# What Does This Helical Face Ask of a Nanobody?

What would you do with a tryptophan on the surface of a small helical protein, with acidic residues for neighbours? That is the puzzle set by our target, the HTH cro/C1-type domain-containing protein from Anaerostipes. Domains of this family typically bind DNA.

The binder is a nanobody, which meets its target mainly through three loops, CDR1, CDR2 and CDR3. We change it step by step, always starting from the working design, the best found so far. Every effect reported here rests on how a structure prediction model scores the interface; structures and outcomes alike are computed, not measured.

The target reads: MRIFLWEIREEQGYSLRNLEKYTGISHMHIYDIERGLVSPTLEEIEKLAGVMRISPYRLFDFRPGIQVNQAN

The starting nanobody reads: EVQLVESGGGLVQPGGSLRLSCAASGGTSTTKVMGWFRQAPGKEREFVAAISLRSGNAAYADSVKGRFTISADNSKNTAYLQMNSLKPEDTAVYYCAKYDLGRVSDWGQGTLVTVSS

Predicted structure:
């Protein structure tokens, strides 16, 4: 599983402390998630995706054969 | 469609330094995140570093931390990669990349970096 949190957060202009404020997740924990040092829970992914108004599947890549499943 | 133009590659001895540049032009939206990837012969393209053009925040692959520094000039939509303490294993074609929605949307043509005695 890859996490794309840093890329999307920087593209949207959120700081780690902004995301802490809006999600309740510690900014240090968010930092560790971005660096791949810890795995996020599904709840943490939902909270982050909700604040950033983006699909949780954009924040991580689990899709087998990426292009095949996108044809729908 | 953005055009990405890399420059600065070349031949250097181990322990040497090089600075790569990548200018982004064209396209319909402001470039926000740029990065560098590299591909050695027979290997997959791998991430090297990325930077936010507005904030200056950067991310690095573990293999280059402390040796490479990515920087940007937001006014020119240009990213730079300062490569110090180069090793033979850094030999690769280095590709500039532009991100969109967390993924690379555009690639440069690549610039060859060779680290050899």
């Amino acid at each position: 599983m890859r996490i794309f949190l840093w890329e999307i957060r920087e593209e949207q202009g959120y700081s780690l402390r902004n995301l802490e404020k809006y999600t309740g997740i510690s900014h240090m924990h968010i930092y560790d998630i971005e660096r791949g040092l810890v795995s996020p829970t599904l709840e943490e992914i939902e909270k982050l995706a909700g604040v950033m108004r983006i699909s949780p599947y954009r924040l991580f890549d689990f899709r087998p054969g990426i292009q095949v499943n996108q044809a729908n | 469609e953005v055009q990405l133009v890399e420059s600065g590659g070349g031949l250097v001895q181990p322990g040497g330094s090089l600075r790569l540049s990548c200018a982004a032009s064209g396209g319909t939206s402001t470039t926000k995140v740029m990065g560098w990837f590299r591909q050695a012969p027979g290997k997959e393209r791998e991430f090297v570093a990325a930077i936010s053009l507005r904030s200056g925040n950067a991310a690095y692959a573990d293999s280059v931390k402390g040796r490479f520094t990515i920087s940007a000039d937001n006014s020119k939509n240009t990213a730079y990669l300062q490569m110090n303490s180069l090793k033979p294993e850094d030999t690769a074609v280095y590709y500039c990349a532009k991100y969109d929605l967390g993924r690379v949307s555009d690639w440069g043509q690549g610039t060859l970096v060779t680290v050899s005695s």

The tryptophan is the target's Trp6. Beside it on the helix lie Glu7, Glu10 and Glu11; Phe4, Glu34, Arg35, Tyr57 and Arg58 complete the surroundings. In the starting model, CDR2 covers Trp6 and Glu10, CDR1 leans on Glu10 and Glu11, and CDR3 reaches from Glu7 to Arg58.

## L101S

Leu101 sits in CDR3. Its backbone hydrogen-bonds to the target's Glu11, and its side chain rests against Arg58. What does replacing it with serine do to the binder's affinity for the target?

Nothing meaningful; predicted affinity holds steady, and the working design stays as it is. Ser101 keeps the backbone bond to Glu11 and adds one to Arg58. Presumably the backbone matters more here than the greasy side chain.

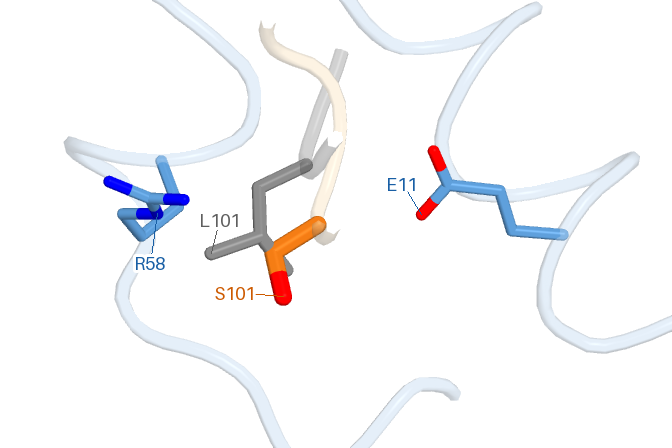
The L101S substitution, old side chain in gray and new one in orange, with the target's Glu11 and Arg58 in blue. Only one of the repeated predictions is pictured each time, with dashes for its possible hydrogen bonds; the discussion ignores those that don't recur across predictions.

## D100E

Next door, Asp100 places its negative charge near the target's Glu11, which is also negative. If we swap in glutamate, does the binder hold onto the target any differently?

Not really; the predicted hold is about the same, and the mutant is not carried forward. Glu100 makes only slight contact with Glu11, while the binder's Arg103 gains a hydrogen bond to the backbone of Tyr57. The charge is unchanged, which may be why so little happens.

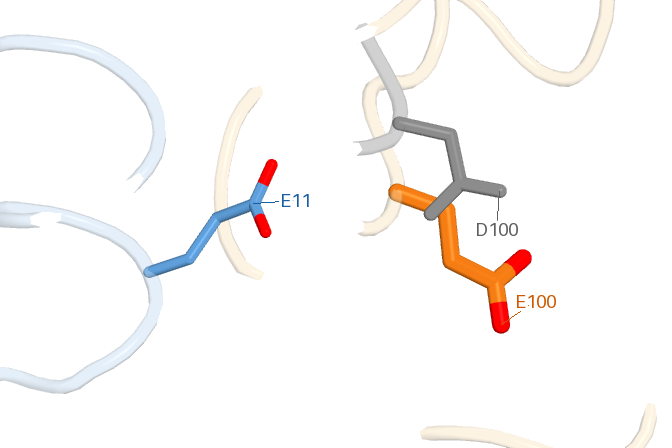
The D100E substitution beside the target's Glu11.

## Y99F

Tyr99, also in CDR3, lies against the target's Glu7. Phenylalanine keeps the ring and drops the hydroxyl. How would you characterise the impact of Y99F on the bound state?

The bound state is destabilised, according to the prediction, so Tyr99 stays. The model offers no reliable placement for Phe99, so its new contacts can't be read. The likely culprit is the missing hydroxyl, a polar group that suits an acidic neighbourhood.

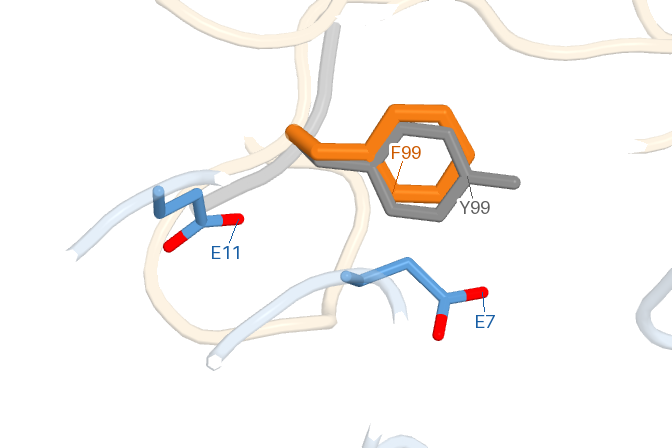
The Y99F substitution, with the target's Glu7 and Glu11.

## D100R and L101Y

Now two substitutions together. Asp100 sits close to Glu11 with the same charge; Leu101 bonds to Glu11 through its backbone and touches Arg58. A colleague thinks this double mutant binds more poorly than the working design. Is that so?

No, predicted binding is comparable, and the working design is unchanged. Arg100 and Tyr101 both make backbone hydrogen bonds to Glu11, and Tyr101 makes another to Arg58. Arg103 also gains a bond to the backbone of Tyr57. The steady backbone contacts may explain the tolerance, though a pair can hide opposing effects.

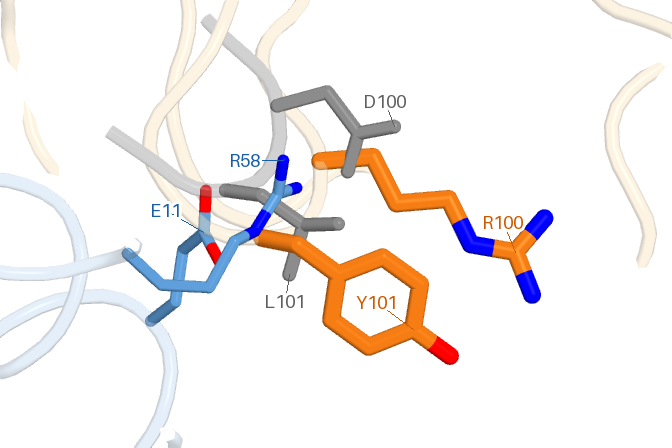
The D100R and L101Y substitutions, with the target's Glu11 and Arg58.

## A58S

Ala58, in CDR2, only grazes the target's Trp6. Hypothetically, would serine make this binder worse at binding the target, or better?

Neither, the model predicts, and Ala58 remains. Ser58 grazes Trp6 just as lightly. A small side chain replaces another at the edge of the contact, so a small effect is no surprise.

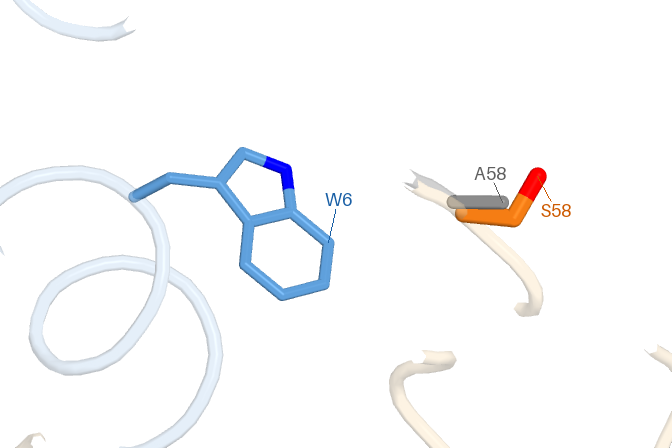
The A58S substitution beside the target's Trp6.

## R103L

Arg103 is a busy CDR3 residue. It lies against the target's Phe4 and hydrogen-bonds to the backbone of Arg58, despite sitting near that residue's like charge. Does R103L reduce binding to the target?

Yes, predicted binding falls, and the arginine is kept. Leu103 has no dependable modelled position. Leucine could still touch Phe4, but its side chain can't form hydrogen bonds, and that is the probable cost.

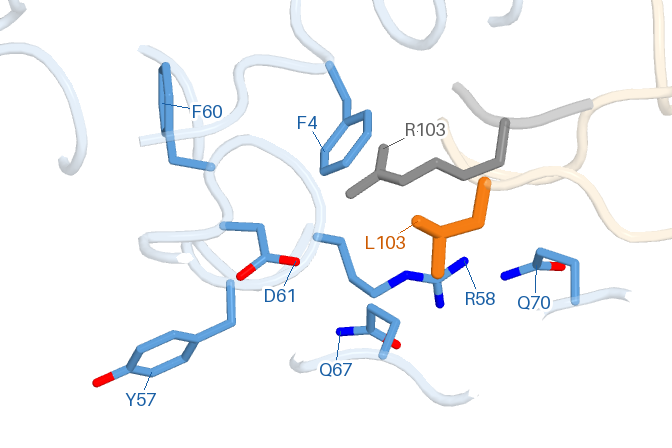
The R103L substitution, with the target's Phe4, Tyr57, Arg58 and nearby residues.

## A50M

Back to CDR2, where the small Ala50 rests on the target's Trp6. What does methionine at this position do to the binder's affinity?

It raises it, by prediction, and A50M joins the working design. Met50 covers Trp6 and extends to Glu7. The longer, nonpolar side chain probably gives the tryptophan more surface to pack against.

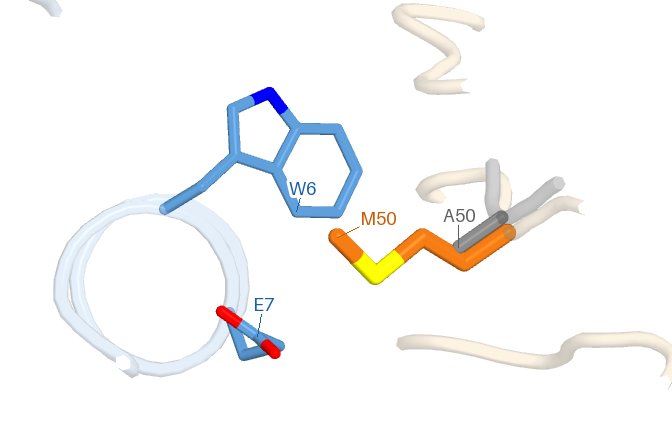
The A50M substitution, with the target's Trp6 and Glu7.

## M50T and S55N

Met50 now touches Trp6 and Glu7, while Ser55, further along CDR2, hydrogen-bonds to Glu10. If we swap in threonine and asparagine respectively, does the binder hold on any differently?

Yes, it is predicted to lose hold by a wide margin, so both substitutions are dropped. Neither new residue can be placed with confidence. Threonine is shorter and more polar than methionine, which may suit Trp6 poorly, but the pair doesn't tell us how to divide the blame.

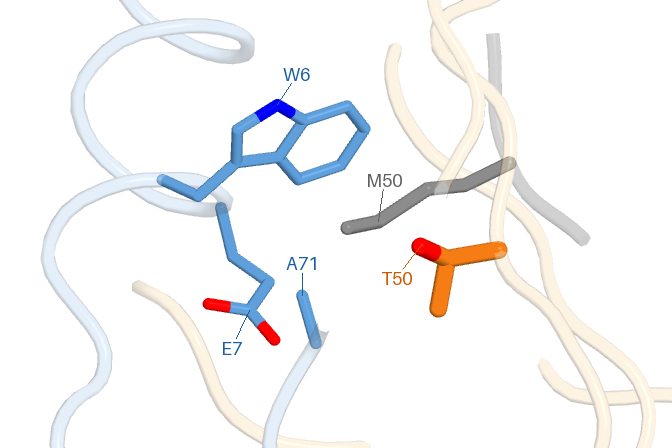
The M50T substitution, with the target's Trp6, Glu7 and Ala71.

## M50N and R103E

Here Met50, on Trp6 and Glu7, becomes asparagine. Arg103 becomes glutamate; in the working design it touches Phe4 and Arg58 and hydrogen-bonds to the backbones of Tyr57 and Arg58. How would you characterise the impact on the bound state?

It is strongly destabilised in the prediction, and the working design stands. The modelled positions of both new residues are too uncertain to interpret. Losing arginine's hydrogen bonds is one plausible cause, but this mutant alone can't separate the two changes.

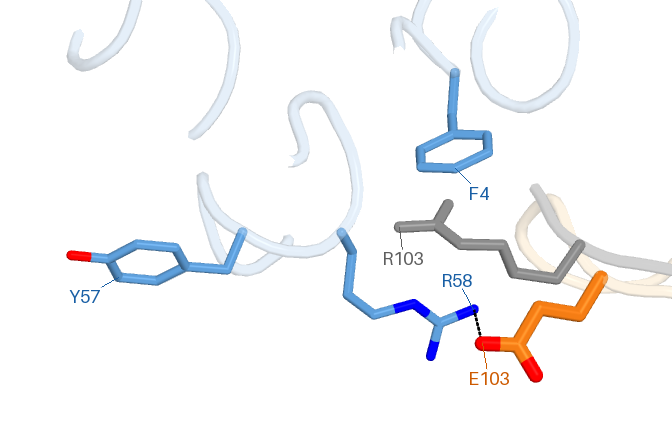
The R103E substitution, with the target's Phe4, Tyr57 and Arg58.

## D100R

Now D100R by itself, in the design that carries Met50. Asp100 still sits near the like charge of Glu11. Is my colleague right that the arginine mutant binds more poorly than the working design?

No, predicted binding is comparable, and Asp100 stays. Arg100 makes a backbone hydrogen bond to Glu11. Opposite charges might have been expected to help, yet no gain appears; this position seems indifferent to charge.

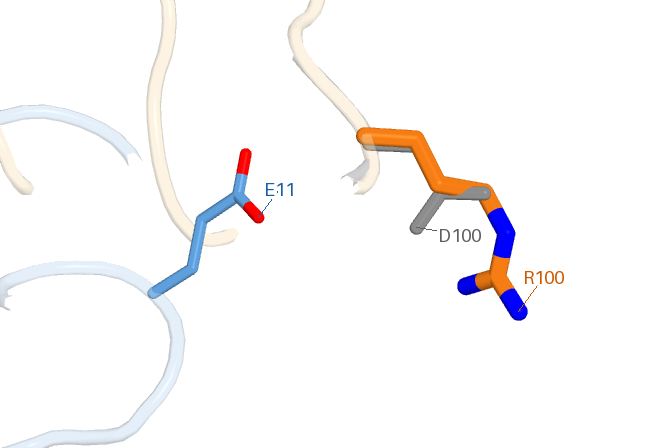
The D100R substitution beside the target's Glu11.

## V33A

Val33, in CDR1, lies against the target's Glu11. Alanine is also nonpolar, only smaller. Hypothetically, does that make the binder worse or better?

Worse, and by a large predicted margin, so Val33 is retained. The model has no trustworthy arrangement for Ala33. Lost side-chain bulk is the likely reason, though the size of the drop is more than one modest contact explains.

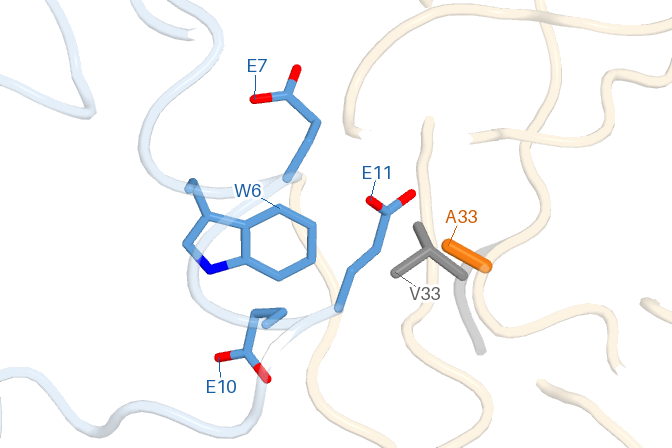
The V33A substitution, with the target's Trp6, Glu7, Glu10 and Glu11.

## S52Y

Ser52, in CDR2, both touches Glu10 and hydrogen-bonds to it. Tyrosine also carries a hydroxyl, on a much larger side chain. Does S52Y reduce binding to the target?

Yes, the model predicts a large reduction, and the serine stays. Tyr52 gets no convincing pose of its own. Since a hydroxyl is still present, size is the natural suspect: there may be no room for the ring.

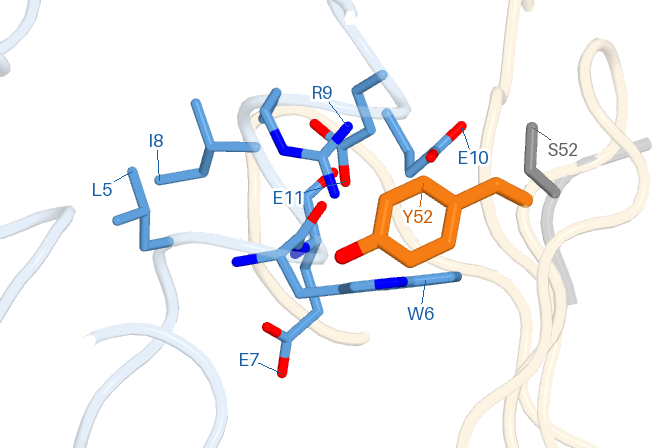
The S52Y variant laid onto the earlier design's pose, with the target's Trp6, Glu10 and neighbouring residues.

## L101M

Leu101 returns, its backbone bonded to Glu11 and its side chain against Arg58. What does methionine do to the affinity?

Nothing meaningful, the prediction says, and leucine is kept. Met101 preserves the backbone bond to Glu11 but no longer packs on Arg58. Once more the backbone contact seems to be the part that counts.

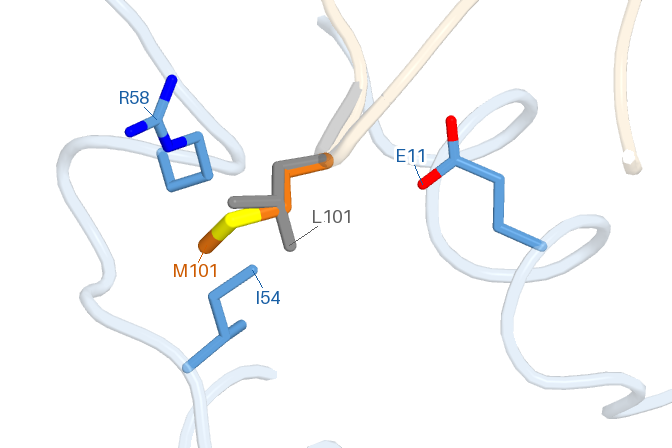
The L101M substitution, with the target's Glu11, Ile54 and Arg58.

## R103E

This mutant tests the glutamate alone. Arg103 touches Phe4 and Arg58 and hydrogen-bonds to the backbones of Tyr57 and Arg58. With Glu103 in its place, does the binder hold on any differently?

Yes, it loses hold badly in the prediction, so Arg103 remains. Glu103 has no clear modelled placement. This substitution is damaging without any help from position 50. An opposite charge near Arg58 evidently doesn't make up for what arginine provides, probably its backbone hydrogen bonds.

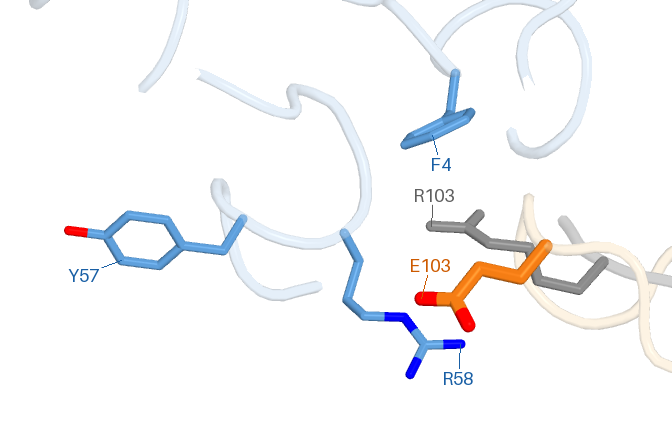
The R103E substitution in the design carrying Met50, with the target's Phe4, Tyr57 and Arg58.

## A59W and L101G

In CDR2, Ala59 makes only faint contact with Trp6. In CDR3, Leu101 has its backbone bond to Glu11 and its packing on Arg58. Let one become tryptophan and the other glycine. How would you characterise the impact on the bound state?

The bound state is stabilised, by prediction, and both substitutions enter the working design. Trp59 packs on Trp6, Glu34 and Arg35; Gly101 makes backbone hydrogen bonds to Glu11 and Arg58. The large aromatic surface is a likely contributor, but the two changes arrive together and glycine isn't tested alone.

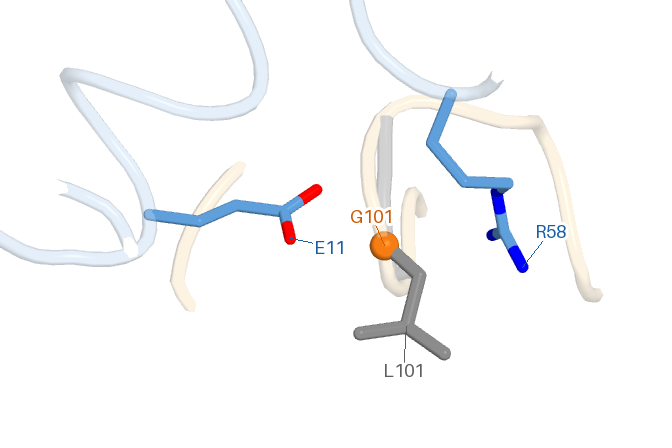
The L101G substitution, with the target's Glu11 and Arg58.

## W59F

Trp59 covers Trp6, Glu34 and Arg35. Phenylalanine is aromatic too, but smaller. My colleague expects this mutant to bind more poorly than the working design. Do you agree?

The model doesn't: it predicts stronger binding, and Phe59 is carried forward. Phe59 touches the same three residues. Elsewhere, Val33 loses its contact with Glu10, and Asp100 no longer crowds Glu11. These contacts don't clearly explain the gain.

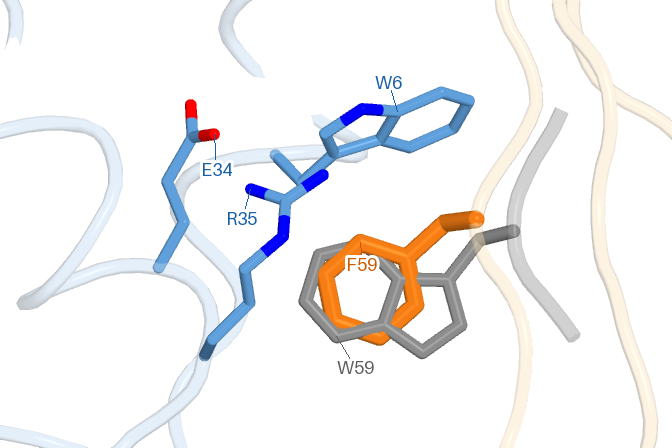
The W59F substitution, with the target's Trp6, Glu34 and Arg35.

## F59W and R103L

Phe59, on Trp6, Glu34 and Arg35, goes back to tryptophan. Arg103, which touches Phe4 and Arg58 and hydrogen-bonds to Arg58's backbone, becomes leucine. Hypothetically, worse or better?

Far worse, the model predicts, and neither substitution is kept. Trp59 regains the same three neighbours, and Leu103 still packs on Phe4, but the hydrogen bond to Arg58 is gone. Asp100 is again close to Glu11. Since Trp59 served well alongside Arg103, the leucine probably accounts for much of the loss.

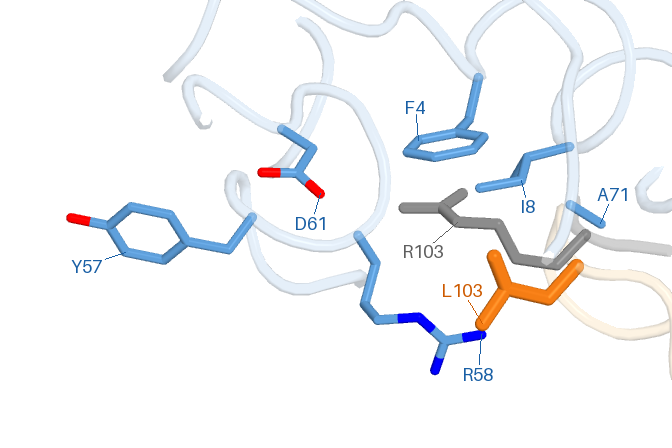
The R103L substitution, with the target's Phe4, Arg58 and surrounding residues.

## S52R and S55D

Two CDR2 serines, Ser52 and Ser55, both hydrogen-bond to Glu10, and Ser52 also packs on it. Does changing them to arginine and aspartate reduce binding to the target?

Yes, the predicted reduction is large, and both serines stay. The model settles on no credible position for either replacement. Arg52 is bulky and Asp55 brings a negative charge towards Glu10; either could do harm, and the pair doesn't say which does.

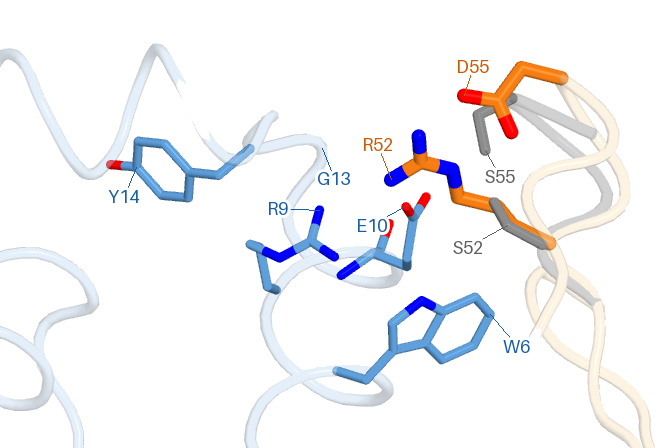
The S52R and S55D variant laid onto the earlier design's pose, with the target's Trp6, Glu10 and nearby residues.

## A58K

Ala58 grazes Trp6 and Arg35. What does a long, positively charged lysine do to the affinity here?

Nothing meaningful; it is predicted to hold steady, and Ala58 stays. Lys58 grazes the same two residues. The position probably lies too near the margin of the contact for its side chain to matter much.

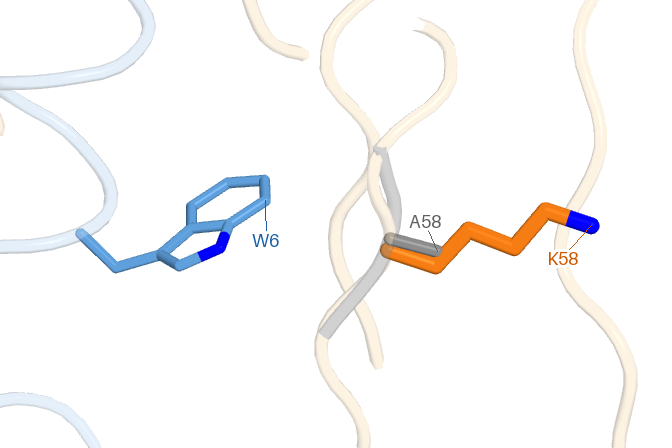
The A58K substitution beside the target's Trp6.

## What does this target want from a binder?

The working design now becomes the final one. It differs from the start by A50M, A59F and L101G, and its predicted binding is far better.

The final nanobody reads: EVQLVESGGGLVQPGGSLRLSCAASGGTSTTKVMGWFRQAPGKEREFVAMISLRSGNAFYADSVKGRFTISADNSKNTAYLQMNSLKPEDTAVYYCAKYDGGRVSDWGQGTLVTVSS

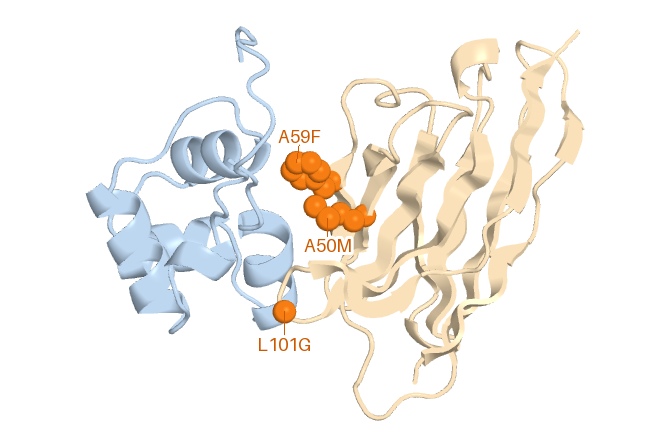
The whole final complex, target in pale blue and binder in pale orange, with the side chains that differ from the start as orange spheres.

So what do the predictions favor? Around the target's Trp6, they favor nonpolar reach from CDR2: methionine over alanine at position 50, and an aromatic at 59, phenylalanine ahead of tryptophan. Polar replacements at 50 fare badly, but only in company with other changes, so that warning is provisional.

Facing Glu10, the predictions favor a small serine at 52; tyrosine there is costly, and arginine fails as part of a pair. Ser55 is worth keeping, although its replacements are never tested alone. Against Glu11, keep Val33 rather than trimming it to alanine. Against Glu7, keep Tyr99 with its hydroxyl.

At position 103, arginine is the one to protect: leucine and glutamate each lower predicted binding on their own. Its contact with Phe4 and its hydrogen bonding to the backbone around Arg58 appear to work together.

Where is there freedom? At 101, serine and methionine match leucine, consistent with a contact made mostly by the backbone; glycine sits in the final design, its own share unknown. Positions 58 and 100 tolerate changes in size and charge with little predicted effect. Effort is better spent on covering Trp6, while leaving the serines at Glu10 and the arginine near Arg58 in place.